Engineer: The target is the DUF1858 domain-containing protein from the Terrabacteria group.

Target sequence: MKKTIDLKMTVNEIVKAYPEVAEIMKELGFENITDPKMIATVGRFMTIEKGAAMKKIDLDKIKETFKERGFEIK

Starting antibody Fv: VH: QVQLVQSGAEVKKPGASVKVSCKASGYTFSDYANHWVRQAPGQGLEWMGRIVTFVGKTKYAPRLQDRVTMTRDTSTSTVYMELSSLRSEDTAVYYCARLDFYYLTLDYWGQGTTVTVSS VL: DVVMTQSPLSLPVTLGQPASISCKSSQSLLLMKEDFSLNWFQQRPGQSPRRLIYEASTRASGVPDRFSGSGSGTDFTLKISRVEAEDVGVYYCMQILVDLSTFGQGTRLEIK

Predicted complex (target, then binder):
Amino acid sequence: MKKTIDLKMTVNEIVKAYPEVAEIMKELGFENITDPKMIATVGRFMTIEKGAAMKKIDLDKIKETFKERGFEIK
Amino acid sequence: QVQLVQSGAEVKKPGASVKVSCKASGYTFSDYANHWVRQAPGQGLEWMGRIVTFVGKTKYAPRLQDRVTMTRDTSTSTVYMELSSLRSEDTAVYYCARLDFYYLTLDYWGQGTTVTVSS
Amino acid sequence: DVVMTQSPLSLPVTLGQPASISCKSSQSLLLMKEDFSLNWFQQRPGQSPRRLIYEASTRASGVPDRFSGSGSGTDFTLKISRVEAEDVGVYYCMQILVDLSTFGQGTRLEIK
């Protein structure tokens, strides 16, 4: 089964498609990401790329972690 | 002590453009979004669009999409709305308002900017 | 686009009596569980709008407790238990759940 993340998708869209992404992102340093209300509200306006920039989290490390977990990055 | 202070009243001719500013203070600018709402004389509130300040991404009402541009300057904590090709129907009070992302609500409003378009 | 329909559009009320304003959306405003993305604003004559209610039923800070919001799904109500002279103005519902936010037409409350 092929799992694909488009970096232009919002966090809300990604987590709806792949619920396990919320925990992976929490492991990567996104502290409040597993709060369902954060996904439903703030997550409608946030992408992984911009969240990483704002939180100063290494985007390349994020991409590598997702690849390790069976995701393709677009 | 959250404040949204808008620029002053404008008088314009048809075909011109207007750029209204909204300076934010009393909060972390990049943690919120800003909406623009206008009200023609005697009419209801019309949503124009919004800008998410931390990324600069915009969404505009379809009726205005060809003529409106929203921008922000994070160094001055200021959002801007520019409306081009003005018509008399654009005569209105223009408001900026702050969006709280978590509650999806407009919690603070600017004082409004009157724009008059007269031929 | 989500259409927001208010009724009545004009609401004359006797001082001290209750008032009720309806707002209906063309699609569900459910955010999650029991949270609905429906806002109420008051605009007094000559003033900017101010927030009264958010999440359908949560009263904003500084708003008197005679104001209450209720409803779910597509049907929402703003109630004023005892209308006071300072309540004169126009009341708007607004949805912010979908990318294109929309206002109701407004309800003009007047003292008769």
């Amino acid at each position: 089964m092929k799992k694909t993340i488009d970096l232009k998708m919002t966090v809300n869209e990604i987590v709806k498609a792949y619920p396990e992404v919320a925990e992976i992102m929490k492991e990567l340093g996104f502290e409040n990401i597993t709060d369902p209300k954060m996904i439903a509200t703030v997550g409608r306006f946030m992408t992984i790329e911009k969240g990483a920039a704002m939180k100063k989290i290494d985007l390349d490390k994020i991409k590598e972690t997702f690849k390790e977990r069976g995701f393709e990055i677009k | 002590q959250v404040q949204l202070v808008q620029s002053g009243a404008e008088v314009k001719k048809p075909g011109a453009s207007v750029k209204v500013s909204c300076k934010a203070s009393g909060y972390t600018f990049s943690d919120y979004a800003n909406h623009w709402v206008r009200q023609a004389p005697g009419q209801g509130l019309e949503w124009m669009g919004r800008i998410v300040t931390f990324v600069g991404k915009t969404k505009y009402a379809p009726r205005l999409q060809d003529r409106v541009t929203m921008t922000r300057d994070t160094s001055t904590s200021t959002v801007y709305m520019e409306l081009s090709s003005l018509r008399s129907e654009d005569t209105a009070v223009y408001y900026c308002a702050r969006l709280d992302f978590y509650y999806l609500t407009l919690d603070y409003w600017g004082q409004g900017t009157t724009v008059t378009v007269s031929s | 686009d989500v259409v927001m329909t208010q009724s009545p559009l004009s609401l004359p009320v006797t001082l001290g009596q209750p008032a009720s304003i309806s707002c209906k959306s063309s699609q569900s405003l459910l955010l999650m569980k029991e949270d609905f993305s429906l806002n109420w604003f008051q605009q007094r004559p000559g003033q900017s709008p101010r927030r009264l209610i958010y999440e359908a039923s949560t009263r904003a800070s500084g708003v008197p407790d005679r104001f209450s919001g209720s409803g779910s799904g597509t049907d929402f109500t703003l109630k004023i238990s005892r209308v006071e002279a300072e309540d004169v103005g126009v009341y708007y519902c607004m949805q912010i759940l979908v990318d294109l936010s929309t206002f109701g037409q407004g309800t003009r409350l007047e003292i008769k």

Analyst: All structures and binding effects here are computed predictions, not experimental measurements.

Engineer: Numbering sequentially along each chain, what does heavy Tyr102Asn in CDR-H3 do?

Analyst: It is far inferior by the score, so the starting design remains the parent, our running best. The tyrosine hydrogen-bonds to target Asp35 and lies against target Lys37 and Met38. Asparagine probably cannot cover that surface, though the variant has no reliable pose to confirm this.

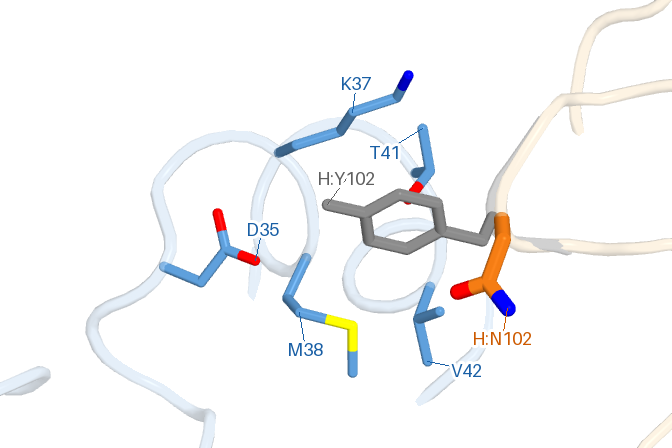
Heavy Tyr102Asn is overlaid on the parent's pose, with the old side chain gray, the new one orange, and target Asp35, Lys37, Met38, Thr41 and Val42 blue. Here and below, any dashes link polar atoms that lie close in one sampled model; a bond that most other predictions lack is treated as absent in the text.

Engineer: What about light Asp35Pro in CDR-L1?

Analyst: By the score it is far superior, and it becomes the parent. The aspartate's salt bridge to target Lys37 disappears, and proline makes no lasting contact. However, heavy Phe54 now meets target Val42, and the backbones of heavy Phe54 and Phe101 hydrogen-bond to target Lys50 and Thr41, respectively. Proline may restrain its loop so that the whole antibody seats differently.

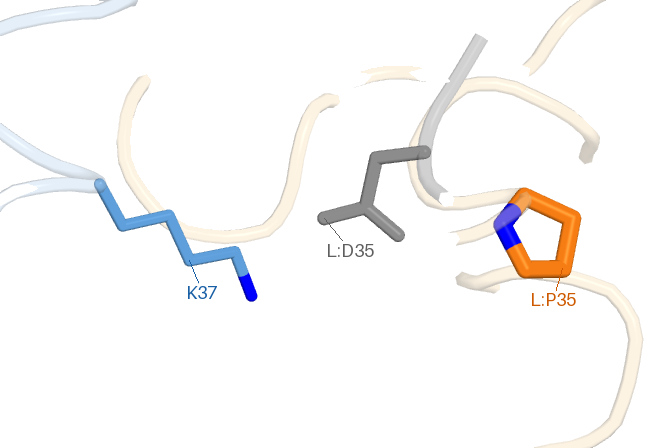
Light Asp35Pro is shown with target Lys37.

Engineer: And light Leu97Ser in CDR-L3?

Analyst: This mutation is superior by the score and is carried forward. Neither side chain consistently touches the target. Light Pro35 gains contact with target Ala40, while light Met32 leaves target Pro36 and Lys37, and heavy Tyr102 loses a backbone hydrogen bond to that lysine. These shifts do not readily explain the gain.

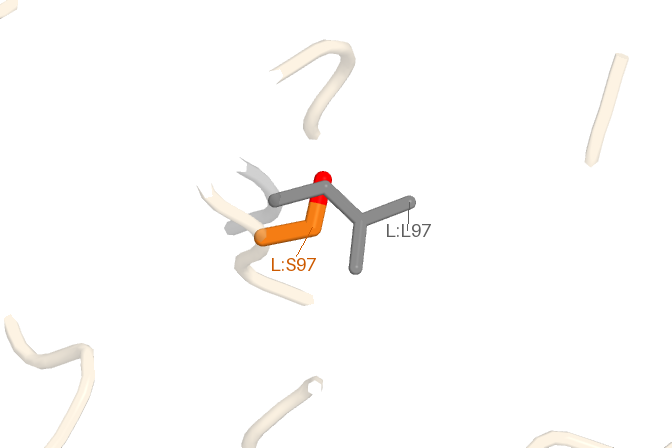
Light Leu97Ser is shown, with no target residue near enough to draw.

Engineer: How does heavy Tyr102Asp fare?

Analyst: It is far inferior to the parent by the score and is dropped. The ring rests against target Asp35, Lys37 and Met38, whereas aspartate puts a negative charge beside target Asp35. Repulsion and lost packing probably outweigh its backbone hydrogen bond to target Lys37. Heavy Phe101 also loses its bond to target Thr41.

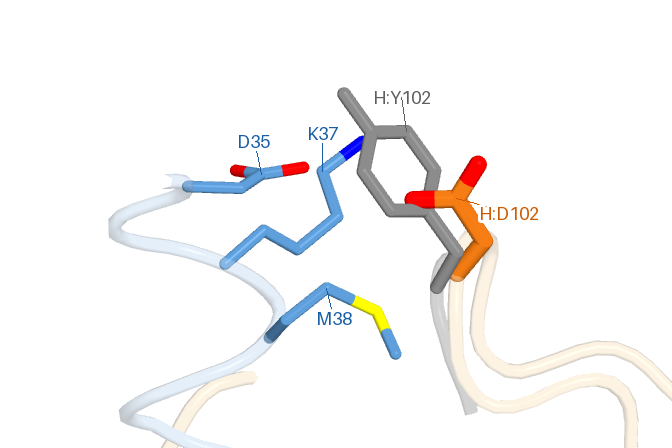
Heavy Tyr102Asp appears with target Asp35, Lys37 and Met38.

Engineer: What happens next door with heavy Phe101Thr?

Analyst: The variant is far inferior by the score, so the parent stays. Phenylalanine spans target Thr41, Val42 and Phe45, but threonine reaches only Phe45 and lacks the backbone bond to Thr41. Heavy Phe54 also leaves target Val42 and Met46. Despite new contacts around target Lys50 and Met54, this largely hydrophobic patch seems to need the ring.

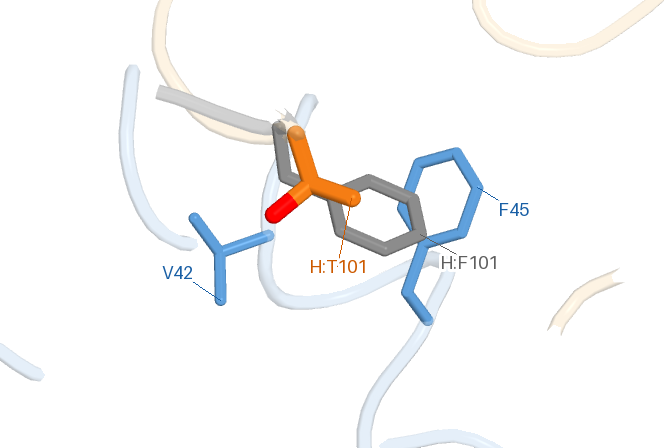
Heavy Phe101Thr is shown with target Val42 and Phe45, the parent overlaid on the new pose.

Engineer: What does heavy Tyr102Gln give?

Analyst: A design that is inferior by the score and is not kept. Glutamine touches target Lys37 and Met38, as tyrosine does, and hydrogen-bonds to target Asp35. Its longer, neutral side chain may explain why it costs less than asparagine or aspartate, although it lacks the ring's broad face.

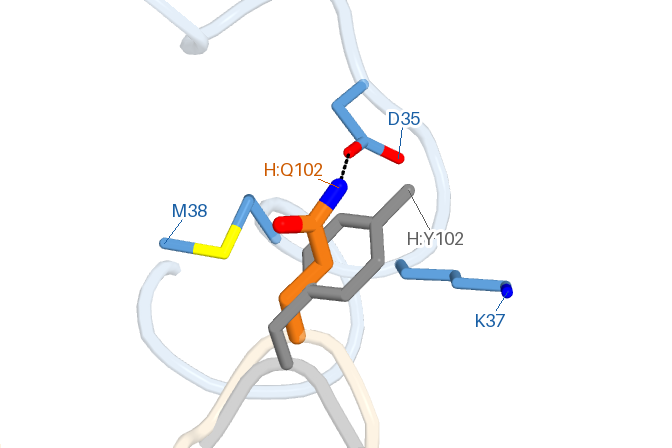
Heavy Tyr102Gln is drawn beside target Asp35, Lys37 and Met38.

Engineer: How about heavy Ser30Phe in CDR-H1?

Analyst: It is about level with the parent by the score, and serine stays. Serine only grazes target Met54, while phenylalanine settles against it, and light Pro35 also reaches target Thr41. The added contact brings no clear predicted benefit.

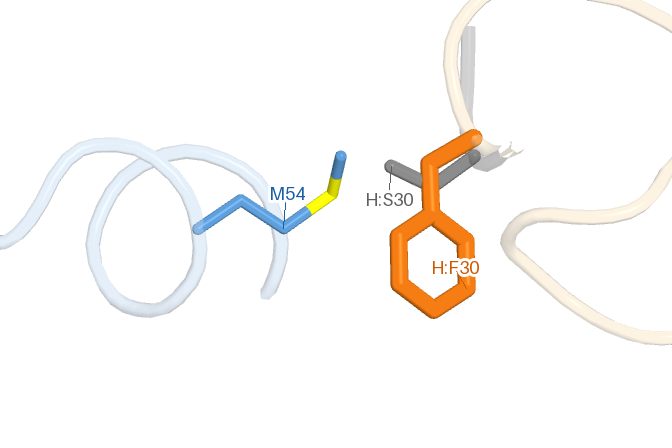
Heavy Ser30Phe is shown with target Met54.

Engineer: And light Val98Ile in CDR-L3?

Analyst: By the score the two are comparable, so valine remains. Both touch target Phe45, but isoleucine trades target Thr41 for Arg44. This looks like an even exchange between similar branched side chains.

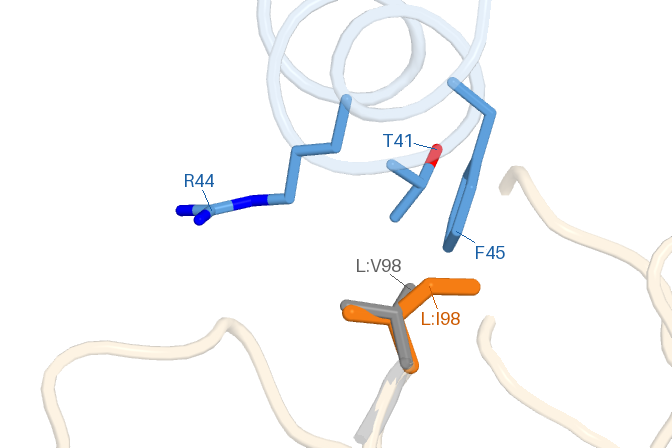
Light Val98Ile appears with target Thr41, Arg44 and Phe45.

Engineer: What does a trial pairing heavy Leu104Trp in CDR-H3 with light Val98Trp show?

Analyst: The pair is far inferior by the score, and neither is kept. In the parent, both residues meet target Thr41, and the valine also meets target Phe45. The variant cannot be placed with confidence. Two tryptophans may overcrowd this spot, but neither can be blamed individually.

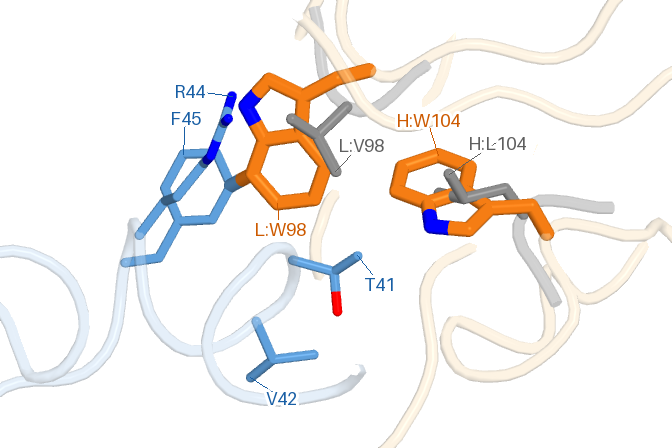
Heavy Leu104Trp and light Val98Trp are shown with target Thr41, Val42, Arg44 and Phe45.

Engineer: What about heavy Tyr102Asp with light Pro35Tyr?

Analyst: Far inferior by the score, this combination leaves the parent unchanged. The original tyrosine covers target Asp35, Lys37 and Met38, and the proline touches target Ala40. No dependable pose shows what replaces those contacts. Heavy Tyr102Asp is very costly alone, so the effect of light Pro35Tyr is unresolved.

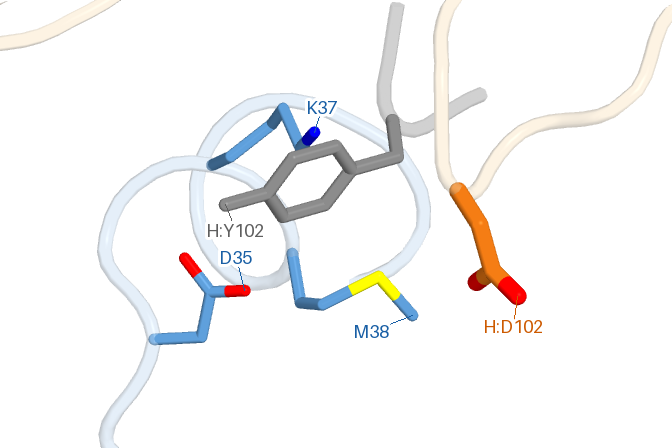
Heavy Tyr102Asp is drawn with target Asp35, Lys37 and Met38.

Engineer: How do heavy Ser30Leu and light Phe36Val, in CDR-L1, fare together?

Analyst: They are superior by the score, and both enter the parent. Leucine nestles against target Met54, which serine only brushes, and light Glu34 gains packing against target Arg44. Light position 36 has no stable target contact before or after. Leucine plausibly suits the nonpolar methionine, but phenylalanine reaches it too without benefit, so neither mutation can take sole credit.

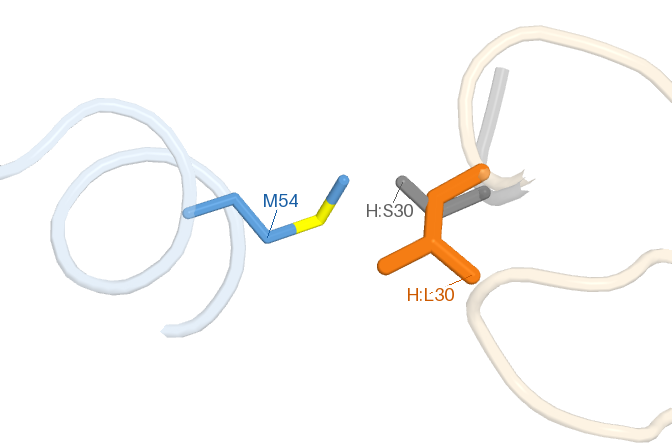
Heavy Ser30Leu is shown with target Met54.

Engineer: What does light Glu34Tyr do in CDR-L1?

Analyst: It roughly ties with the parent by the score and is not adopted. Glutamate both lies against target Arg44 and forms a salt bridge with it, while tyrosine keeps only the packing. The charge pair appears dispensable, at least with a ring in its place.

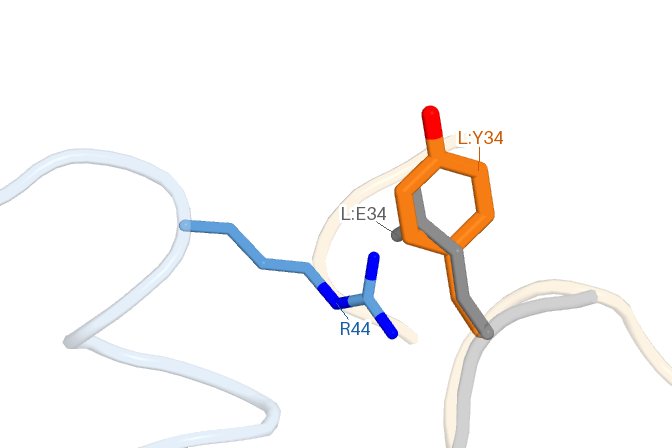
Light Glu34Tyr appears beside target Arg44.

Engineer: And its neighbour, light Lys33Asn?

Analyst: The design is essentially unchanged by the score, so lysine stays. Lysine hardly reaches target Arg44. Asparagine makes a backbone hydrogen bond to it, but light Glu34 loses its packing there, and the two effects may cancel.

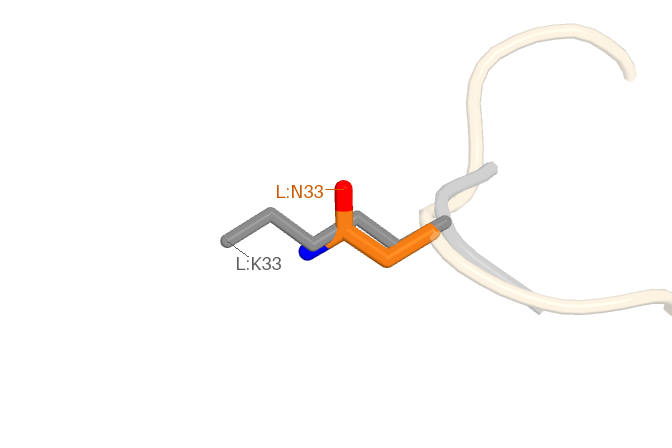
Light Lys33Asn is shown, with no target residue near enough to draw.

Engineer: What comes of heavy Leu30Trp with heavy Phe101Gln?

Analyst: By the score the result is far inferior, and both are dropped. Tryptophan loses leucine's contact with target Met54. Phenylalanine's packing against target Thr41 and Val42 and its backbone bond give way to glancing contacts from glutamine. Heavy Phe54 also leaves target Val42 and Phe45 and loses its bond to target Lys50. This echoes heavy Phe101Thr, though the tryptophan may contribute.

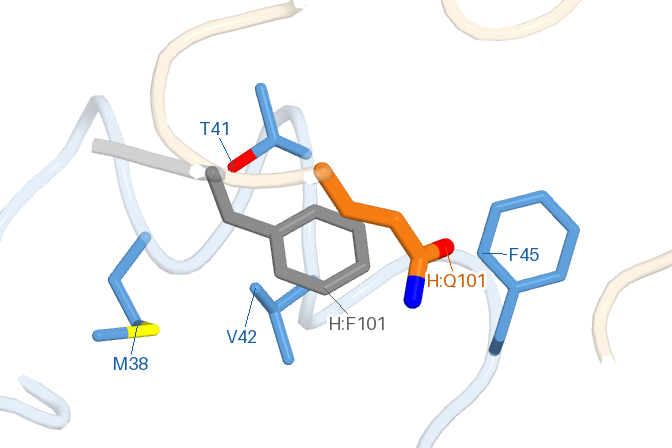
Heavy Phe101Gln is drawn with target Met38, Thr41, Val42 and Phe45.

Engineer: How about heavy Val55Ile in CDR-H2 with heavy Tyr102Ala?

Analyst: That variant is inferior by the score, and the parent stands. Valine skims target Phe45, whereas isoleucine leans on target Lys50. Alanine loses tyrosine's contact with target Asp35 and scarcely reaches Lys37 and Met38, while heavy Leu30 leaves target Met54. The missing ring is a likely cause, but this trial does not separate the mutations.

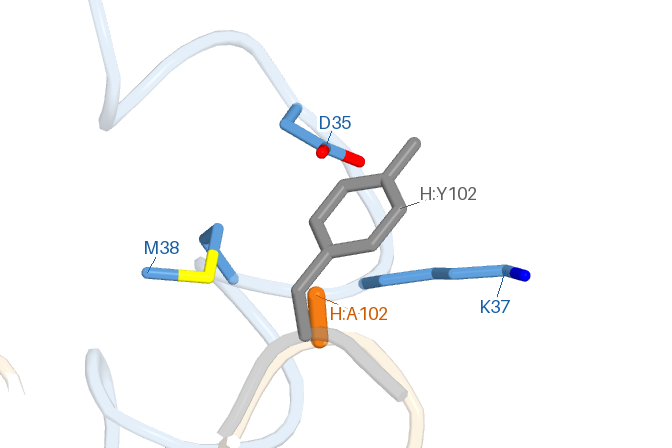
Heavy Tyr102Ala is shown with target Asp35, Lys37 and Met38.

Engineer: Which design is best overall?

Analyst: It carries heavy Ser30Leu and light Asp35Pro, Phe36Val and Leu97Ser. It is far superior to the start by the score, with a confidently predicted interface.

Final sequence: VH: QVQLVQSGAEVKKPGASVKVSCKASGYTFLDYANHWVRQAPGQGLEWMGRIVTFVGKTKYAPRLQDRVTMTRDTSTSTVYMELSSLRSEDTAVYYCARLDFYYLTLDYWGQGTTVTVSS VL: DVVMTQSPLSLPVTLGQPASISCKSSQSLLLMKEPVSLNWFQQRPGQSPRRLIYEASTRASGVPDRFSGSGSGTDFTLKISRVEAEDVGVYYCMQISVDLSTFGQGTRLEIK

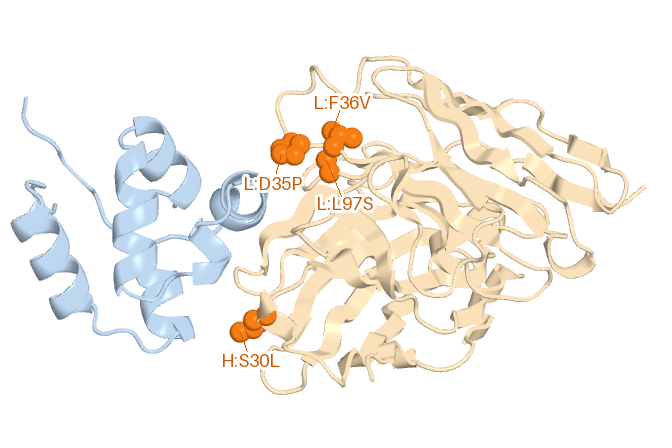
The final complex shows the target in pale blue and the binder in pale orange, with side chains that differ from the start as orange spheres.

Engineer: What does this target want from a binder?

Analyst: The predictions favor aromatic side chains in CDR-H3: heavy Phe101 over target Thr41 and Val42, and heavy Tyr102 across target Asp35, Lys37 and Met38. Heavy Phe54, never varied here, covers target Val42, Phe45, Met46 and Met54, while heavy Arg50, Val52 and Lys57 also meet target Phe45. Moderately sized aliphatic residues at heavy 104 and light 98 appear to suit target Thr41.

Around that core, the predictions favor proline at light 35, serine at light 97, and heavy Leu30 together with light Val36. Light Glu55 and Glu34 pair with target Lys37 and Arg44, respectively, though the second salt bridge is replaceable. For predicted binding, avoid small or polar nonaromatic replacements at heavy 101 and 102, negative charge beside target Asp35, and tryptophan at both heavy 104 and light 98.